Designing an antibody Fv against Hfq

The target is the bacterial RNA-binding protein Hfq (its residues carry no prefix): MAKSQINVQDQFLNKVRKEKIWVNVQLTTGKELEGYITSFDNFSLILKSSTDQLIYKHAISCISPYDKTGKFQTFEEKPGT

The starting Fv, with heavy (H:) and light (L:) chains each numbered sequentially: VH: QVQLQQWGAGLLKPSETLSLTCAVYGGSDGMLIDSWIRQPPGKGLEWIGEIISGEKEHYNPSLKSRVTISVDTSKNQFSLKLSSVTAADTAVYYCARTTRRGNKVLSNNWGQGTLVTVSS VL: DVVMTQSPLSLPVTPGEPASISCRSSQSLLSSSGYNGLDWYLQKPGQSPQLLIYLASNRASGVPDRFSGSGSGTDFTLKISRVEAEDVGVYYCMQIYEYPDTFGQGTKVEIK

All structures and mutation effects here are computed predictions, not measurements.

Mutant 1 carries L:p.Ser33Trp, at a CDR-L1 serine resting against Lys71. Is it predicted to engage the target better than the starting design?

Result: Yes, predicted binding improves, and this becomes the working design. The tryptophan lies against Pro65, Tyr66 and Gly70, probably covering loop surface that serine cannot reach. Elsewhere, H:Lys56 gains a hydrogen bond to the Glu19 backbone.

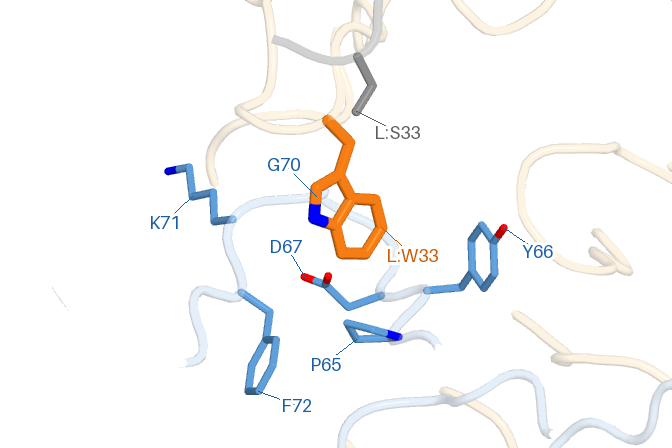
L:p.Ser33Trp near Pro65, Tyr66 and Gly70, with the old side chain gray, the new one orange and target residues blue. These views use one predicted model apiece and draw its polar contacts as dashes; the text goes by what most predictions agree on, which may be fewer bonds.

Mutant 2 combines H:p.Lys56Ala, at that CDR-H2 lysine, with L:p.Tyr97Thr, at a CDR-L3 tyrosine lying against Lys71. Should we expect binding to hold or change?

Result: Expect a change for the worse. Both smaller residues only graze the target, and H:Ile33 loses Lys68. Either the lost hydrogen bond or the lost aromatic contact could be responsible.

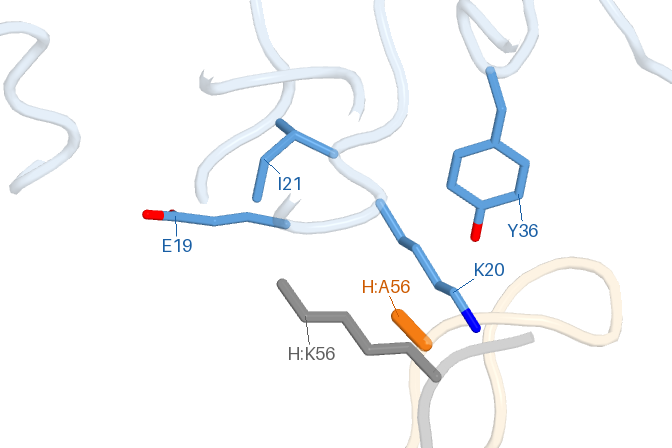
H:p.Lys56Ala near Glu19, Lys20 and Tyr36.

Mutant 3 carries H:p.Gly30His, H:p.Ile33Gly, L:p.Ser31Arg and L:p.Tyr97Met. The original residues, in order, skim Trp22 and contact Lys68, Gly70 and Lys71. Would the modelled complex be more or less stable?

Result: Less stable in the model. The pose shifts, and L:Arg31 hydrogen-bonds to the Lys68 backbone, but H:Gly33 and L:Met97 give up their lysine contacts. Losing nonpolar cover over those long side chains may outweigh the new bond.

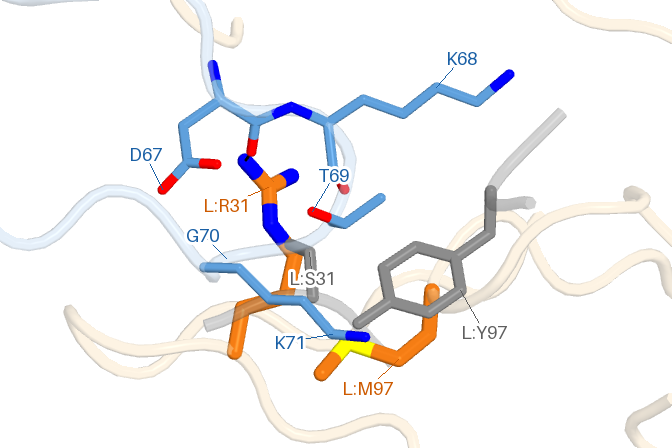
L:p.Ser31Arg and L:p.Tyr97Met near Lys68, Gly70 and Lys71.

Mutant 4 pairs H:p.Gly30Leu, at the edge of Trp22, with L:p.Ile96Gln, which replaces a CDR-L3 contact with Lys68. Would the prediction prefer it to the working design?

Result: No, neither is predicted to bind better, so the working design stays. H:Leu30 remains peripheral. L:Gln96 keeps the contact and adds a hydrogen bond from its backbone to Lys68, while L:Tyr99 loses that lysine. Gains and losses may cancel.

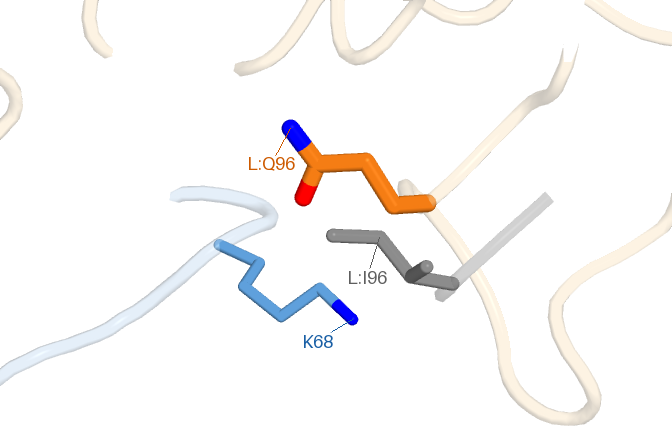
L:p.Ile96Gln beside Lys68.

Mutant 5 carries H:p.Asp29Ser, H:p.Glu50Val, H:p.Lys56Tyr and L:p.Ser32Gln. H:Glu50 forms a salt bridge with Lys68, while the others hydrogen-bond to Ser50, the Glu19 backbone and the Gly70 backbone, respectively. Is binding expected to stay intact?

Result: No, predicted binding is far worse, and the Fv cannot be placed reliably. Removing a countercharge for Lys68 is a plausible cause, but the mutations cannot be separated.

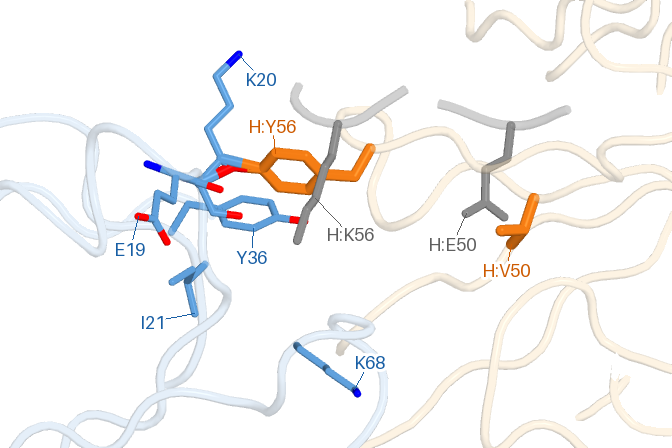
H:p.Lys56Tyr and H:p.Glu50Val with Glu19, Lys20, Tyr36 and Lys68.

Mutant 6 carries H:p.Leu106Glu, L:p.Ser32His, L:p.Trp33Asn and L:p.Tyr35Lys. L:Ser32 bonds to the Gly70 backbone and L:Trp33 covers Pro65, Tyr66 and Gly70; the other two make no lasting target contact. Would the predicted complex gain or lose stability?

Result: It is predicted to be much more stable, and all four mutations enter the working design. L:His32 reaches Lys71 and Gln73, L:Asn33 only brushes Gly70, and H:Glu106 and L:Lys35 stay off the target. These contacts do not explain so large a gain, though the tryptophan is evidently dispensable in this combination.

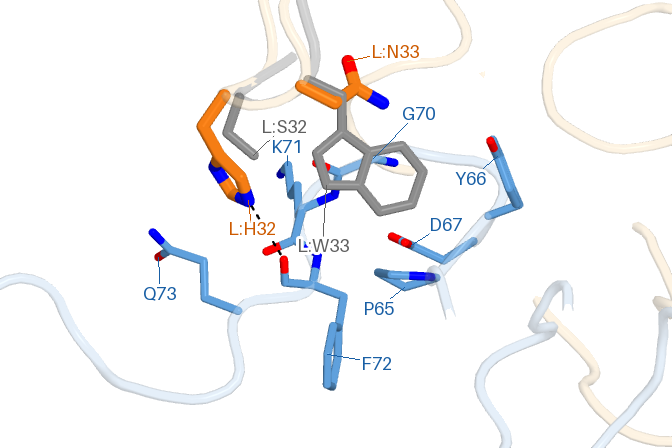
L:p.Ser32His and L:p.Trp33Asn near Tyr66, Gly70, Lys71 and Gln73.

Mutant 7 carries H:p.Asp29Lys, H:p.Met31Pro, H:p.Glu55Met and L:p.Tyr99Glu. H:Asp29 skims Ser50, H:Met31 touches Trp22 and Lys68, H:Glu55 bridges to Lys20 and meets Tyr36, and L:Tyr99 touches Lys68 and Thr69. Would the model favor this mutant?

Result: No, the working design is predicted to bind far better. No trustworthy pose emerges. Proline may distort CDR-H1, and two nonpolar neighbors of Lys68 are replaced at once.

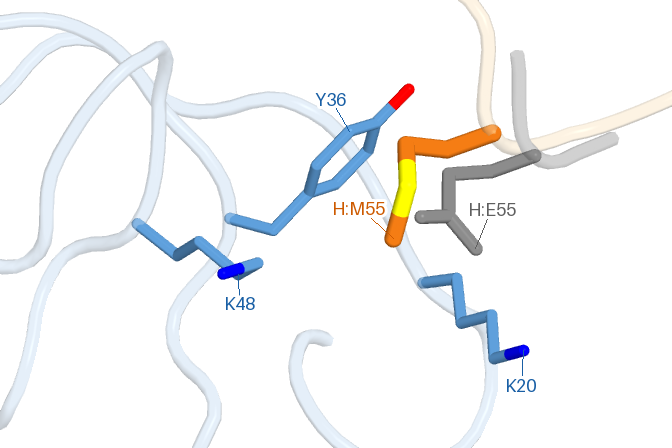
H:p.Glu55Met near Lys20, Tyr36 and Lys48.

Mutant 8 carries H:p.Met31Val, H:p.Gly102Val, L:p.Ser31His and L:p.Tyr97Glu. The methionine spans Trp22 and Lys68, the CDR-H3 glycine's backbone hydrogen-bonds to Glu34, and the light-chain residues touch Gly70 and Lys71, respectively. Should we expect binding to change?

Result: Yes, predicted binding worsens. In a shifted pose, H:Val102 adds contacts with Val23, Asn24 and Tyr66, and L:His31 bonds to the Asp67 backbone. However, H:Val31 and H:Ile33 no longer meet Lys68, and L:Glu97 misses Lys71 despite its complementary charge. The new contacts seem a poor trade for the old.

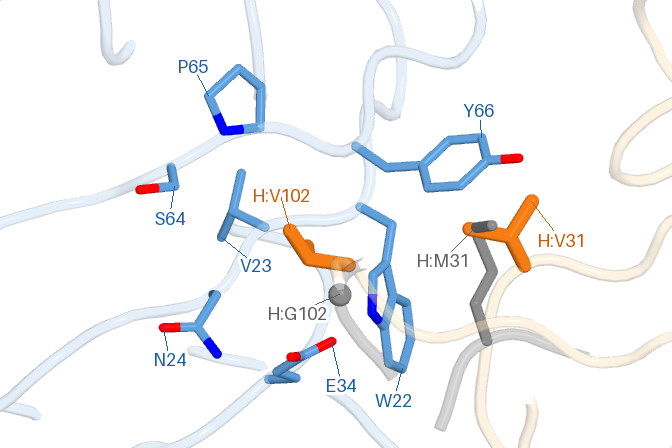
H:p.Gly102Val and H:p.Met31Val near Trp22, Asn24, Glu34 and Tyr66.

Mutant 9 pairs H:p.Lys56Ala with H:p.Gly102Asn. The lysine bonds to the Glu19 backbone and touches Lys20; the glycine has its backbone bond to Glu34. Would the modelled complex be more or less stable?

Result: More stable in the model, and both mutations join the working design. H:Ala56 still touches Lys20, and H:Asn102 keeps the backbone bond. H:Glu55 trades its Lys20 salt bridge for a backbone hydrogen bond, and H:Arg100 settles against Lys68. Removing a positive charge beside Lys20 may help, though neither mutation is isolated. The alanine's presence here shifts suspicion for mutant 2 toward L:p.Tyr97Thr.

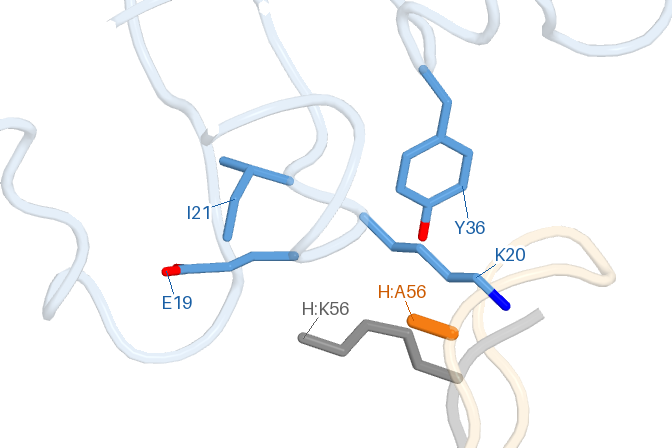
H:p.Lys56Ala beside Glu19, Lys20 and Tyr36.

Mutant 10 carries H:p.Met31Leu, L:p.Tyr97Leu, L:p.Glu98Leu and L:p.Asp101Asn. The methionine touches Trp22 and Lys68, the tyrosine touches Lys71, and the acids form salt bridges with Lys71 and Lys68, respectively. Is it predicted to outperform the working design?

Result: No, it is predicted to bind far worse, with no dependable pose. Leucine and asparagine are uncharged, so each lysine loses an acidic partner, which probably contributes.

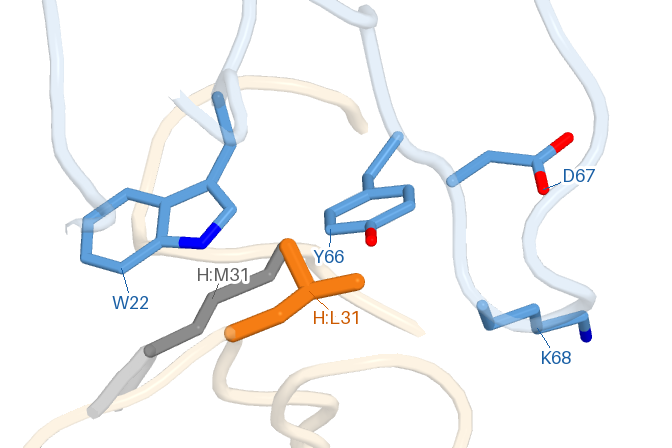
H:p.Met31Leu near Trp22, Tyr66 and Lys68.

Mutant 11 carries only H:p.Glu55Met. This CDR-H2 glutamate lies against the strand residues Tyr36 and Lys48, and its backbone bonds to Lys20. Should we expect binding to hold or change?

Result: Expect it to hold about level; the working design stays. Methionine keeps only the Tyr36 contact, suggesting that the charge is unnecessary here. Mutant 7 therefore more likely suffered from its other mutations, although its background differed.

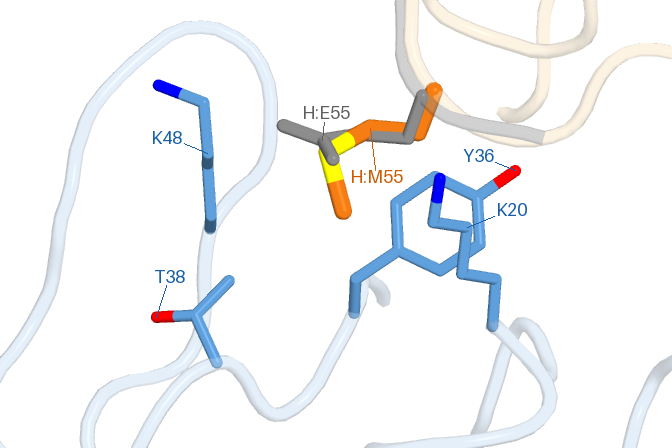
H:p.Glu55Met with Lys20, Tyr36 and Lys48.

Mutant 12 carries only H:p.Arg101Gly, at a CDR-H3 arginine that just grazes Glu34. Would the predicted complex be more or less stable?

Result: Far less stable by prediction, with no reliable placement of the Fv. So faint a contact does not explain this. Arginine may support the loop's shape or attract nearby acidic residues, whereas glycine is uncharged and flexible.

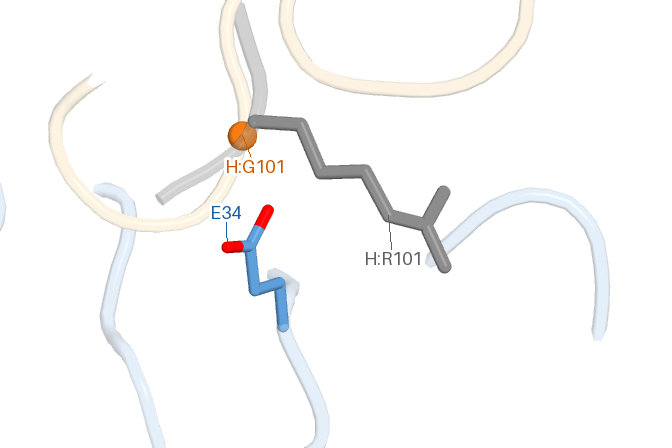
H:p.Arg101Gly near Glu34.

Mutant 13 carries L:p.His32Ser, undoing one mutation from mutant 6. The histidine now hydrogen-bonds to Gln73 and Glu77. Would the model prefer the serine?

Result: No, predicted binding is about equal, and histidine stays. Serine only skims Gly70 and Gln73, so those hydrogen bonds appear to add little, perhaps because water can replace them. The histidine alone is unlikely to explain mutant 6.

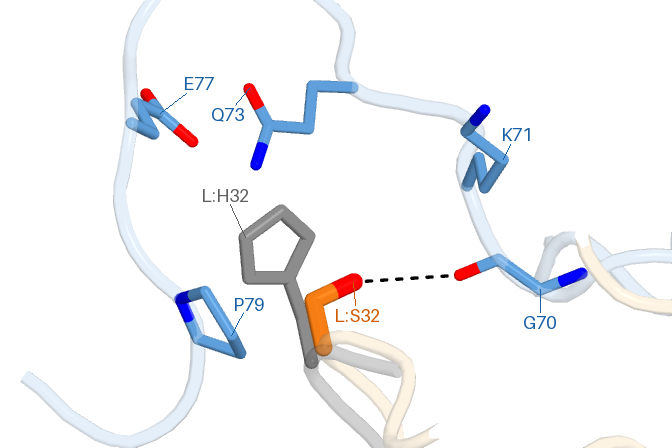
L:p.His32Ser near Gly70, Gln73 and Glu77.

Mutant 14 carries H:p.Ile52Arg, H:p.Glu55Gly, L:p.Ile96Val and L:p.Asp101Tyr. Both isoleucines flank Lys68, and the aspartate bridges to it. The H:Ile52 backbone also bonds to Tyr36, while H:Glu55 meets Lys20, Tyr36 and Lys48. Is binding expected to stay intact?

Result: No, predicted binding falls sharply and no credible pose remains. Adding a positive charge beside Lys68 while removing a negative one probably makes its pocket inhospitable, though no mutation is isolated.

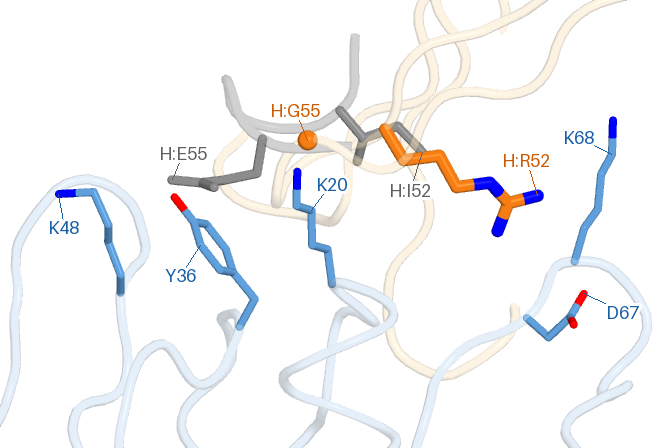
H:p.Glu55Gly and H:p.Ile52Arg with Lys20, Tyr36, Lys48 and Lys68.

Mutant 15 carries only L:p.Ser31Ala, at a CDR-L1 serine resting against Gly70. Would the modelled complex gain or lose stability?

Result: It is about equally stable in the model, and serine stays. Alanine makes the same contact, so the hydroxyl seems unnecessary.

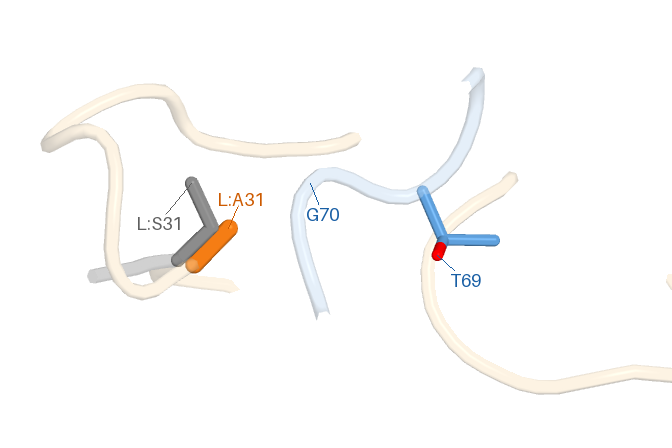
L:p.Ser31Ala beside Thr69 and Gly70.

Mutant 16 carries H:p.Gly30His, H:p.Ser53Glu, H:p.Ala56Gln and H:p.Arg100Asn. The glycine skims Trp22, the serine rests against it, and the alanine touches Lys20. The arginine lies along Lys68 and bonds to its backbone. Would the prediction favor this mutant?

Result: No, the working design is predicted to bind far better. H:Glu53 keeps Trp22 and H:Gln56 bonds to the Lys20 backbone, but H:Asn100, H:Met31 and H:Ile33 contact Tyr66 instead of Lys68. Uncovering that lysine is a likely cause, perhaps because asparagine is too short to stand in for arginine.

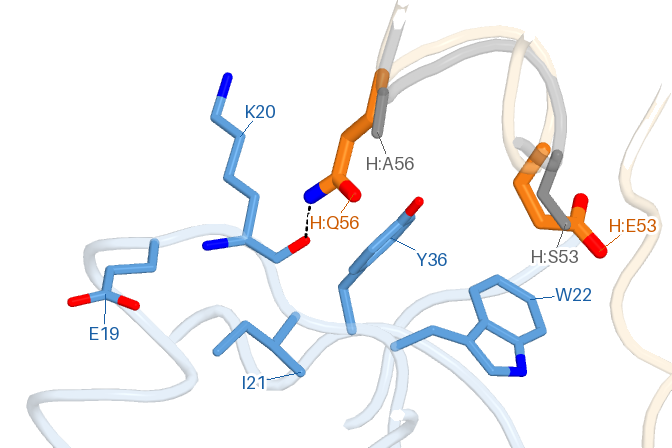
H:p.Ala56Gln and H:p.Ser53Glu near Lys20, Trp22 and Tyr36, with the old binder laid onto the new pose.

The best design overall is mutant 9, which has a confidently modelled interface and is predicted to bind far better than the start. It carries H:p.Lys56Ala, H:p.Gly102Asn, H:p.Leu106Glu, L:p.Ser32His, L:p.Ser33Asn and L:p.Tyr35Lys.

Its sequence: VH: QVQLQQWGAGLLKPSETLSLTCAVYGGSDGMLIDSWIRQPPGKGLEWIGEIISGEAEHYNPSLKSRVTISVDTSKNQFSLKLSSVTAADTAVYYCARTTRRNNKVESNNWGQGTLVTVSS VL: DVVMTQSPLSLPVTPGEPASISCRSSQSLLSHNGKNGLDWYLQKPGQSPQLLIYLASNRASGVPDRFSGSGSGTDFTLKISRVEAEDVGVYYCMQIYEYPDTFGQGTKVEIK

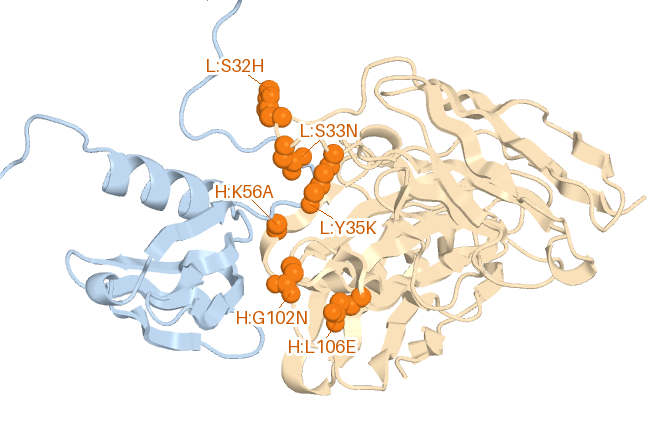
The whole final complex, with the target pale blue, the binder pale orange and side chains that differ from the start as orange spheres.

The predictions favor enclosing the loop residue Lys68, with acids at H:Glu50 and L:Asp101 for its charge and H:Met31, H:Ile33, H:Ile52, L:Ile96 and H:Arg100 along its side chain. Lys71 likewise suits an aromatic and an acid, L:Tyr97 and L:Glu98. Every mutant replacing L:Tyr97 or H:Met31 fares worse, although these lessons all come from combined mutations.

Around this core, the models favor backbone hydrogen bonds from H:Ile52 and H:Asn102 to the strand residues Tyr36 and Glu34, methionine at H:31 against Trp22, and alanine at H:56 beside Lys20. H:55 accepts glutamate or methionine, L:31 serine or alanine, and L:32 histidine or serine.

The predictions argue against removing the acids that face the two lysines, trading their nonpolar cover for contacts elsewhere, or replacing H:Arg101 with glycine, however slight its contact looks.